The antibody Fv studied here covers a patch of strands and adjoining loops on the streptococcal secreted antigen GbpB/SagA, a peptidoglycan hydrolase also called PcsB. All structures and binding outcomes are computed, and none has been checked by experiment.

Target: MLLNFKLFSQKDTPWAGDWWGDAASWGANAARDGFRTGTTPEVGAIISWNDGALGHVAYVTAVNEEGQIQVLEANYRGQQWVDNFRDWFNPMDTIGEITYIYNN

Starting antibody: VH: QVQLVQSGAEVKKPGSSVKVSCKASGGTFDTAAIIWVRQAPGQGLEWMGRIFPIIDIANYAQKFQGRVTITADKSTTTAYMELSSLRSEDTAVYYCARGAGDRSSRALIDWGQGTLVTVSS VL: DIQMTQSPSTLSASVGDRVTITCRASQSISNYLAWYQQKPGKAPKLLIYKASNLQSGVPSRFSGSGSGTEFTLTISSLQPDDFATYYCQQGKDLPLTFGQGTKLEIK

Structure prediction before any mutation:
Amino acid sequence: MLLNFKLFSQKDTPWAGDWWGDAASWGANAARDGFRTGTTPEVGAIISWNDGALGHVAYVTAVNEEGQIQVLEANYRGQQWVDNFRDWFNPMDTIGEITYIYNN
Amino acid sequence: QVQLVQSGAEVKKPGSSVKVSCKASGGTFDTAAIIWVRQAPGQGLEWMGRIFPIIDIANYAQKFQGRVTITADKSTTTAYMELSSLRSEDTAVYYCARGAGDRSSRALIDWGQGTLVTVSS
Amino acid sequence: DIQMTQSPSTLSASVGDRVTITCRASQSISNYLAWYQQKPGKAPKLLIYKASNLQSGVPSRFSGSGSGTEFTLTISSLQPDDFATYYCQQGKDLPLTFGQGTKLEIK
Repeated sequence: MLLNFKLFSQKDTPWAGDWWGDAASWGANAARDGFRTGTTPEVGAIISWNDGALGHVAYVTAVNEEGQIQVLEANYRGQQWVDNFRDWFNPMDTIGEITYIYNN
Repeated sequence: QVQLVQSGAEVKKPGSSVKVSCKASGGTFDTAAIIWVRQAPGQGLEWMGRIFPIIDIANYAQKFQGRVTITADKSTTTAYMELSSLRSEDTAVYYCARGAGDRSSRALIDWGQGTLVTVSS
Repeated sequence: DIQMTQSPSTLSASVGDRVTITCRASQSISNYLAWYQQKPGKAPKLLIYKASNLQSGVPSRFSGSGSGTEFTLTISSLQPDDFATYYCQQGKDLPLTFGQGTKLEIK
């Protein structure tokens, strides 16, 4: 998980990714650990897709009024670095159950 | 208008390290990419690496892997590039630049003024 | 790594000329190409992004075209201020890579 970074480095908290396992489990595990979660995109949130397998996570960097987002992510179509690969996209057009994990 | 102001010129001995700063003002810093490029005298441009400050993740060109560290301080909107184990071939002007965080804007939109680093005995 | 090759390496032209500089990529980069102008002792300045989009504040005599592997920068009527070295840069994949440069000399 290349996004297993200092999600909450601005606070004296452990790395989130150290405790949350596969990307598909991040939403549920974050909620159990007391993080705010939801279905509304927000800049600075982690988006988690539960696709029934390993899932996927990304960091939301932009949101527009059409419900599209931009994200930073790794392993998008096998790419091994973090980048904005998708430009603007509608997350509701993607496969998997979406949970946002909010940073505060 | 975004401005990137770099630290001043440095003269270094082989084997030492240099840390160049890049202070951004105006425009976005956290969600932008901050890129480091160098230019040896009379030569072209060479990408060294970049950082996304909002997630504190850097990528480096393979040539510099193990010798370069790129960091960012969001509270001061300042990025840093540290190059260690300097050799004479590292004599160059070092630039920071800002890219937008999207793929279509991987162009280097705003550039610092450059920092000359001279490595000599 | 994606290699970028510019031609010509040096170009001499007169004020008022139409000037074209080409850039080839070793593999398709779609439209993820930028052009920069650099004058001696100065940082590069972005001219064109996404192959054909003019950066804000850049004179309209500059234009870019191309996609895939072959790209051109055109100056429709060369001005004295356009004496500089020009670089292309691909933004498709890491590492970001630049062409070797084209020095434009005004006769």

Numbering is sequential along each chain. Antibody residues are marked heavy or light, and all others are the target's.

Initially, heavy Phe52, Ile54, Ile55 and Ile57 of CDR-H2 cover target Tyr59, Leu72, Val82 and Asp83. Heavy Arg50 and Arg106 form salt bridges with target Asp83, and light Leu94 rests on target Trp81. Each mutant is built on and compared with the baseline, the best design so far.

Problem: What does heavy Asn59→Gly/light Leu94→Met do?

Solution: Predicted affinity hardly moves, so the baseline stays. Heavy Asn59 only grazes Trp81 and Val82, and light Met94 takes over the packing on Trp81. Heavy Arg50 loses its salt bridge to Asp83.

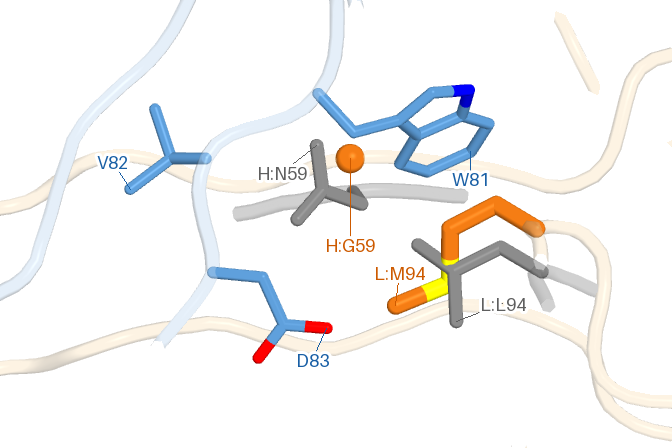
Light Leu94→Met/heavy Asn59→Gly, with old side chains gray, new ones orange, and target Trp81, Val82 and Asp83 blue. Throughout, dashed lines are the polar contacts of just the one model drawn; the text follows the consensus of the predictions, so the two can differ.

Problem: How does light Asp93→Leu fare?

Solution: It is predicted to weaken binding and is dropped. This CDR-L3 aspartate merely brushes Gln79, and the mutant cannot be placed reliably, leaving the cause unclear.

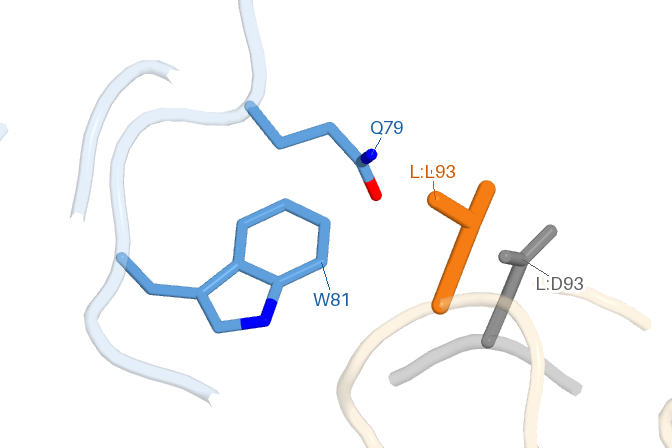
Light Asp93→Leu near target Gln79 and Trp81.

Problem: What follows from heavy Asn59→Gly/heavy Gly101→Ile?

Solution: The modelled interaction gets stronger, and both changes enter the baseline. In CDR-H3, heavy Gly101 hardly reaches Asn84, whereas isoleucine packs against Thr61 and Leu72 and makes a backbone hydrogen bond to Asn84. Heavy Trp47 gains contact with Trp81, heavy Arg103 with Asn84, and light Leu94 with Asp83. Added hydrophobic burial is a plausible cause, though neither change is tested alone.

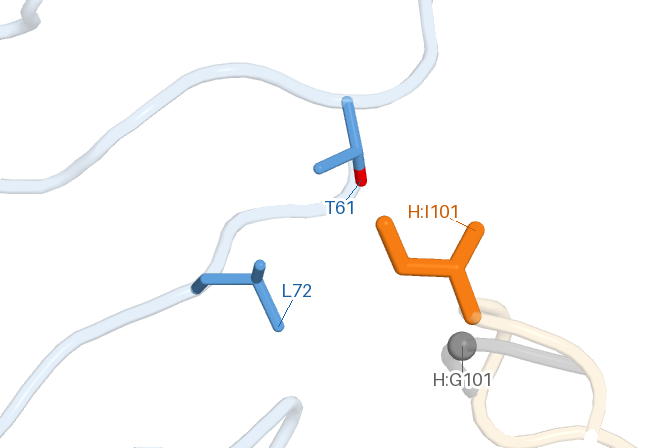
Heavy Gly101→Ile near target Thr61 and Leu72.

Problem: What about heavy Ile54→Trp/heavy Asp102→Gly?

Solution: Predicted affinity decreases sharply, and neither is kept. In the baseline, heavy Ile54 lies against Tyr59 and heavy Asp102 skims Gln70 and Asn84. The mutant has no dependable pose, so contacts cannot apportion the loss.

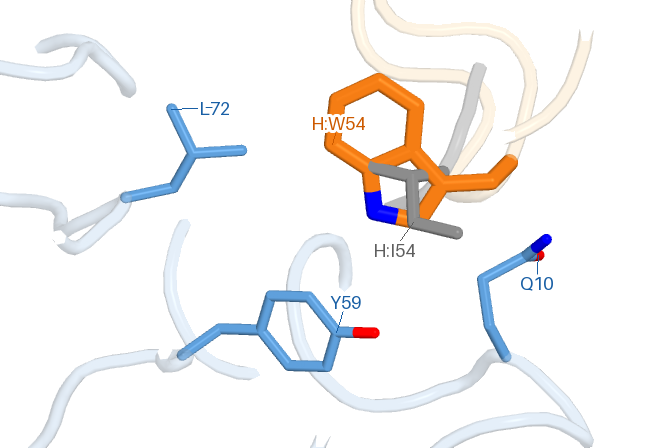
Heavy Ile54→Trp near target Gln10, Tyr59 and Leu72.

Problem: How does heavy Phe52→Tyr/heavy Ile57→Leu compare?

Solution: It is predicted to bind far more weakly and is discarded. Both original residues touch Val82, and heavy Phe52 also covers Leu72 and Asp83. This patch may be sensitive to shape, but the mutant's placement is uncertain.

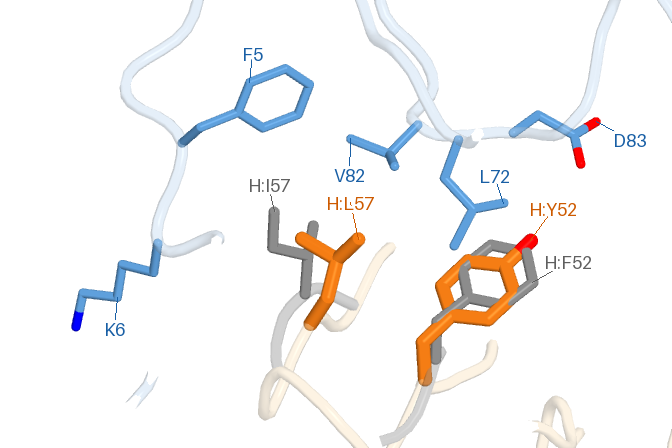
Heavy Phe52→Tyr/heavy Ile57→Leu, overlaid on the baseline pose, with target Leu72, Val82 and Asp83.

Problem: What does the charge reversal heavy Asp102→Lys do?

Solution: The calculation disfavors it, so aspartate stays. Lysine packs against Gln70, which aspartate only grazes, so contacts do not explain the loss. Extra positive charge beside heavy Arg103 may be unwelcome.

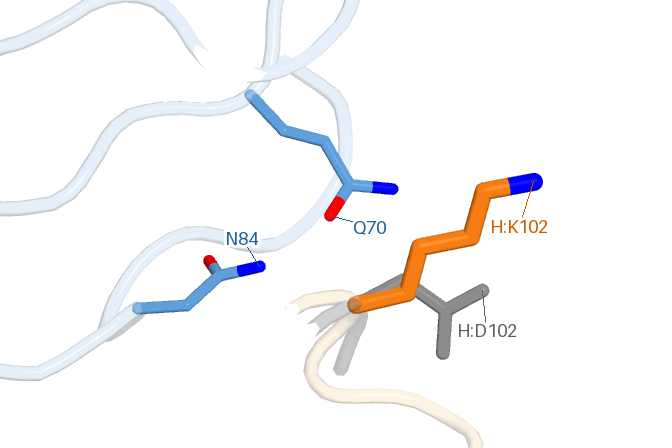
Heavy Asp102→Lys near target Gln70 and Asn84.

Problem: How does light Lys92→Glu/light Leu96→Ala fare?

Solution: Predicted affinity increases, and both join the baseline. Neither CDR-L3 position holds a lasting target contact before or after. The effect may be indirect, through charge or loop shape, and cannot be assigned to either change.

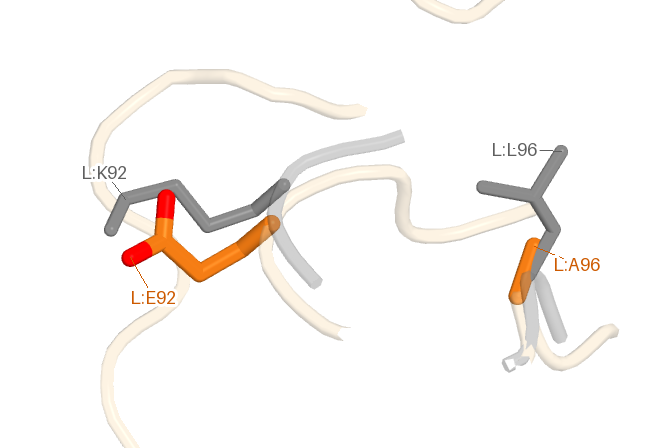
Light Lys92→Glu/light Leu96→Ala, with no target residue near enough to draw.

Problem: What follows from heavy Asp56→Trp/heavy Ile57→Met?

Solution: Modelled binding is about the same, and the baseline stands. Heavy position 56 trades a faint touch on Lys11 for packing on Gln10, while heavy Met57 keeps Val82 and swaps Leu7 for Phe5. Light Pro95 reaches Trp81, but heavy Ile101 leaves Leu72, so gains and losses may cancel.

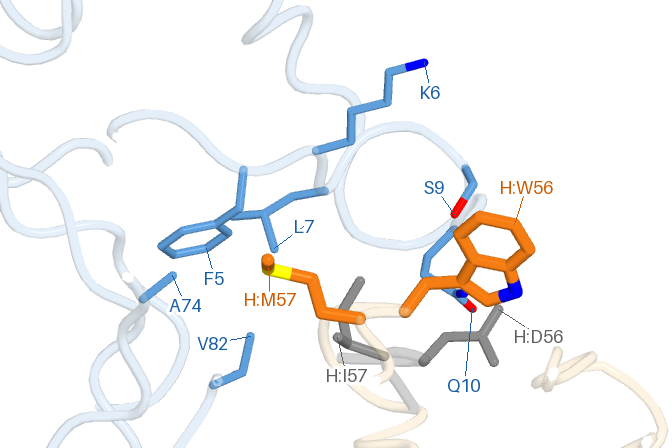
Heavy Asp56→Trp/heavy Ile57→Met near target Phe5, Leu7, Gln10 and Val82.

Problem: What about heavy Ile57→Leu/heavy Ile101→Phe?

Solution: The modelled interaction gets much weaker, so both isoleucines stay. Heavy Phe101 preserves the contacts with Thr61, Leu72 and Asn84. Heavy Leu57 holds Val82 but loses Leu7, and light Leu94 loses Asp83. Both mutants containing heavy Leu57 fall steeply, suggesting that leucine's different branching fits poorly.

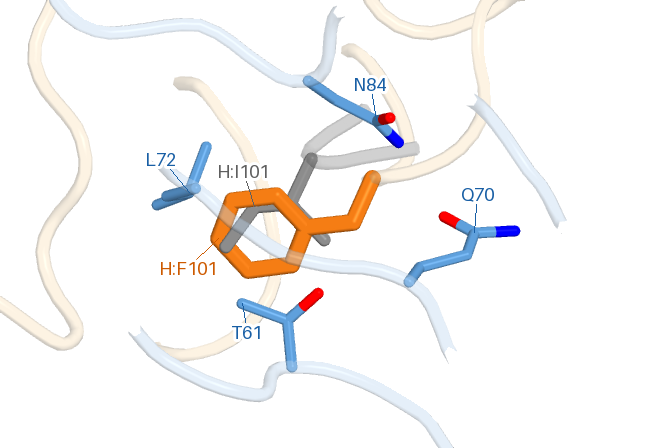
Heavy Ile101→Phe near target Thr61, Gln70, Leu72 and Asn84.

Problem: What does heavy Ile55→Gly do?

Solution: It is predicted to weaken binding greatly and is rejected. Packing on Tyr59 and Leu72 gives way to a backbone hydrogen bond with Asp12, which probably cannot repay the lost hydrophobic burial.

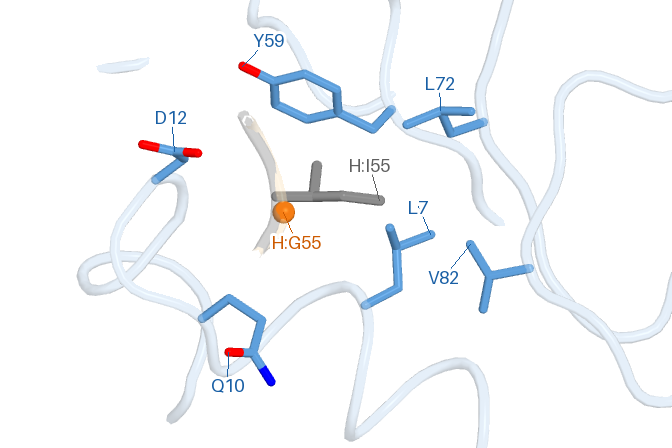
Heavy Ile55→Gly near target Asp12, Tyr59 and Leu72.

Problem: How does heavy Ile54→Phe compare?

Solution: Predicted affinity is essentially unchanged, and isoleucine stays. The ring keeps Tyr59 and adds Leu72, but heavy Ile101 loses Leu72 and heavy Phe52 loses Asp83. The larger residue seems only to redistribute packing.

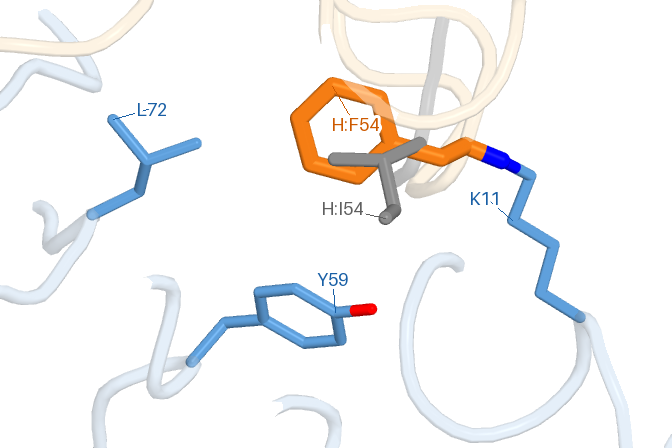
Heavy Ile54→Phe near target Lys11, Tyr59 and Leu72.

Problem: What follows from heavy Arg50→Tyr/heavy Asp102→His?

Solution: This mutant is predicted to bind more weakly and is set aside. Heavy Tyr50 retains the hydrogen bond to the Val82 backbone and leans on Trp81, but forfeits the Asp83 salt bridge. That is the likelier cause, since heavy His102 skims Gln70 and Asn84 just as aspartate does.

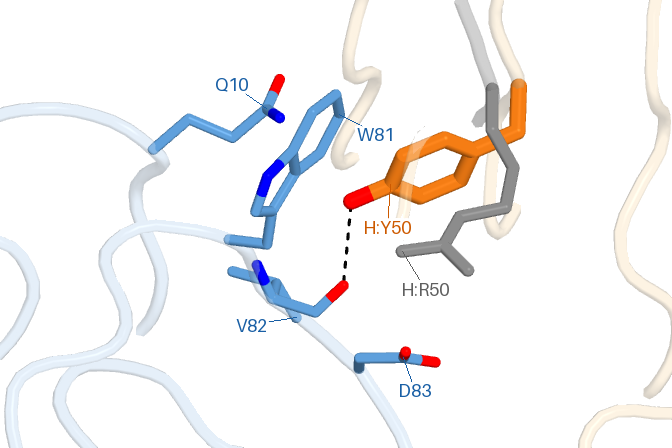
Heavy Arg50→Tyr near target Trp81, Val82 and Asp83.

Problem: What does heavy Phe52→Tyr do alone?

Solution: Predicted affinity decreases, so phenylalanine stays. The ring still covers Leu72 and Val82, but a hydrogen bond replaces its packing on Asp83. Stripping water from the hydroxyl may cost more than that bond returns.

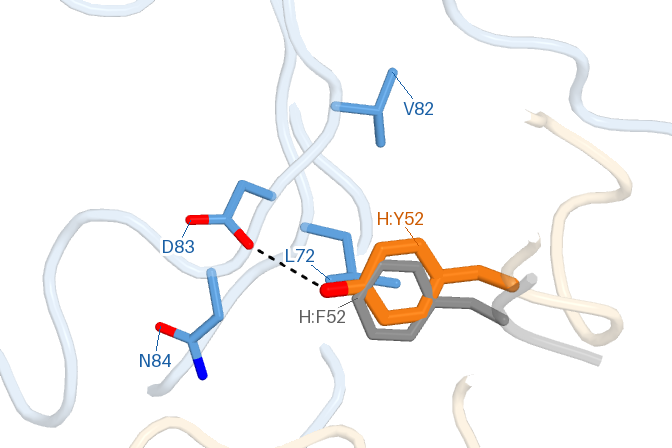
Heavy Phe52→Tyr near target Leu72, Val82 and Asp83.

Problem: How does light Asp93→Tyr fare?

Solution: The calculation shows no real preference, and the baseline holds. The faint Gln79 contact disappears while light Pro95 meets Trp81. The new ring finds no steady partner, which may explain why it adds nothing.

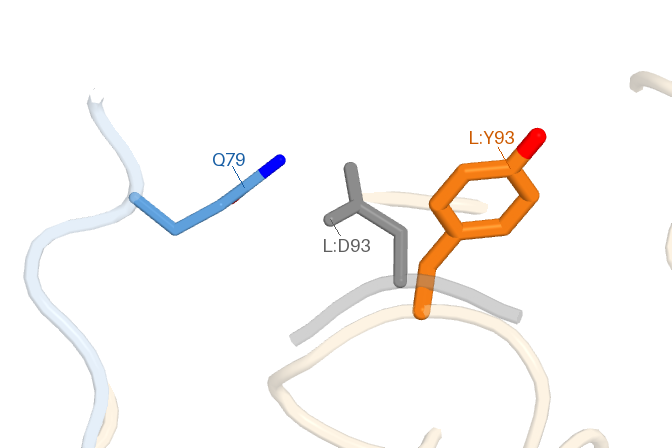
Light Asp93→Tyr near target Gln79.

Problem: What about heavy Arg50→Ser/light Leu94→Ile?

Solution: The modelled interaction gets weaker, and neither is kept. The short serine loses both the Asp83 salt bridge and the Val82 hydrogen bond. Light Ile94 still packs against Trp81 but loses its backbone hydrogen bond there and its Asp83 contact. Either change could be responsible.

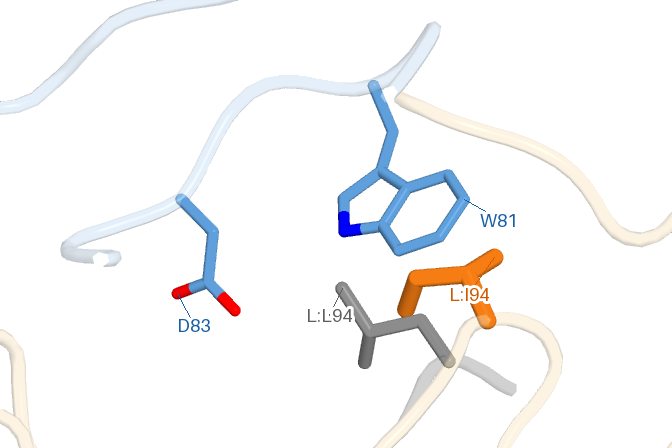
Light Leu94→Ile near target Trp81 and Asp83.

Problem: How does heavy Phe52→Tyr/heavy Ile101→Phe compare?

Solution: It is disfavored by the calculation and dropped. Heavy Tyr52 again hydrogen-bonds to Asp83, heavy Phe101 keeps isoleucine's contacts, and heavy Asp102 approaches the like-charged Asp87. The tyrosine alone could account for the decline. This milder loss also points to heavy Leu57 in the earlier steep ones.

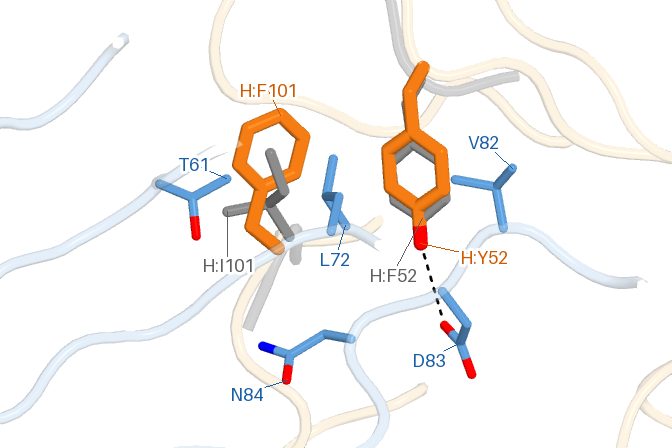
Heavy Phe52→Tyr/heavy Ile101→Phe near target Thr61, Leu72, Asp83 and Asn84.

Problem: What follows from heavy Phe52→Tyr/heavy Arg103→Lys?

Solution: The pair is predicted to weaken binding and is not adopted. Heavy Tyr52 repeats its bond to Asp83. Heavy Lys103 keeps the Asn84 contact and the hydrogen bond to the Phe85 backbone, but lacks arginine's packing on Phe85 and Asp87. Because tyrosine is already unfavorable, lysine's own effect is uncertain.

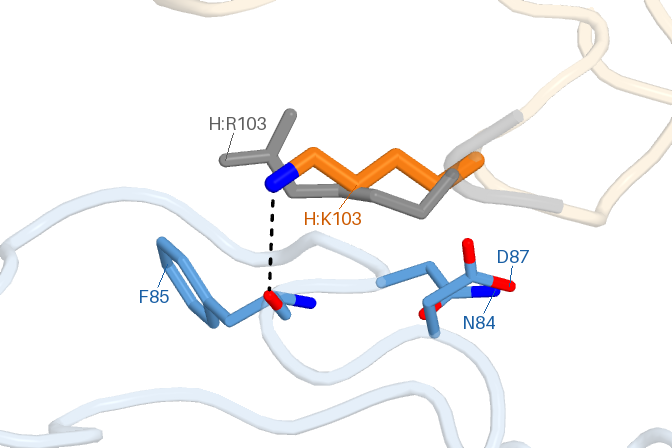
Heavy Arg103→Lys near target Asn84, Phe85 and Asp87.

Problem: What does light Leu94→Met do alone?

Solution: This mutant is predicted to bind more tightly and becomes the baseline. Methionine gives up Asp83 but keeps the packing and backbone hydrogen bond with Trp81. Light Pro95 joins it there, while heavy Ile57 leaves Leu7. The flexible side chain may settle better around the indole ring. Its earlier neutral showing, with a partner change and another baseline, suggests that context matters.

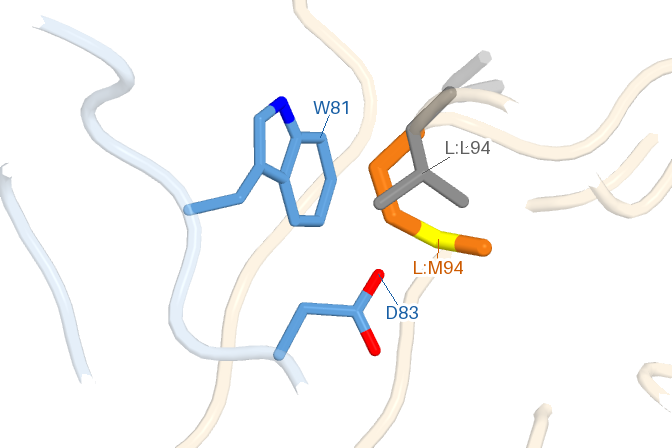
Light Leu94→Met near target Trp81 and Asp83.

The best design carries heavy Asn59→Gly/Gly101→Ile and light Lys92→Glu/Leu94→Met/Leu96→Ala, and is predicted to bind far more tightly than the start.

Final antibody: VH: QVQLVQSGAEVKKPGSSVKVSCKASGGTFDTAAIIWVRQAPGQGLEWMGRIFPIIDIAGYAQKFQGRVTITADKSTTTAYMELSSLRSEDTAVYYCARGAIDRSSRALIDWGQGTLVTVSS VL: DIQMTQSPSTLSASVGDRVTITCRASQSISNYLAWYQQKPGKAPKLLIYKASNLQSGVPSRFSGSGSGTEFTLTISSLQPDDFATYYCQQGEDMPATFGQGTKLEIK

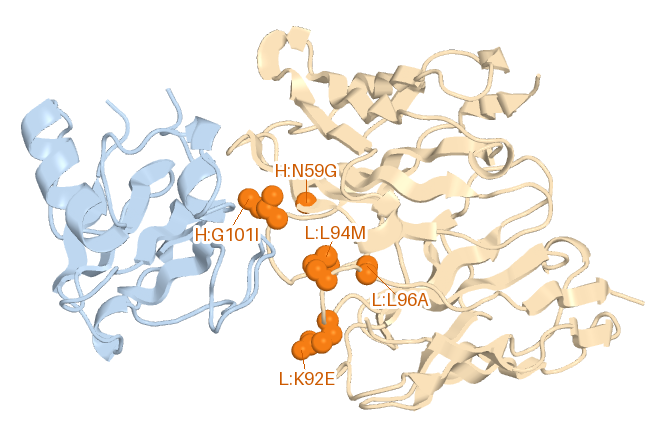
The final complex, with target pale blue, antibody pale orange, and changed side chains as orange spheres.

The predictions favor a hydrophobic cover over target Tyr59, Thr61, Leu72 and Val82, made of heavy Phe52 and isoleucines at heavy 54, 55, 57 and 101, with phenylalanine tolerated at heavy 54. Beside it, they favor arginines at heavy 50 and 106 to pair with Asp83, and at heavy 103 to lie along Asn84 and Asp87. Target Trp81 is best served by light Met94, light Pro95 and the framework residue heavy Trp47.

The calculation disfavors glycine at heavy 55, tyrosine at heavy 52, lysine at heavy 102 and leucine at light 93. Paired changes also caution against heavy Leu57, replacing heavy Arg50, and combining heavy Trp54 with heavy Gly102. On this surface, existing packing is generally predicted to be worth more than a hydrogen bond gained in its place.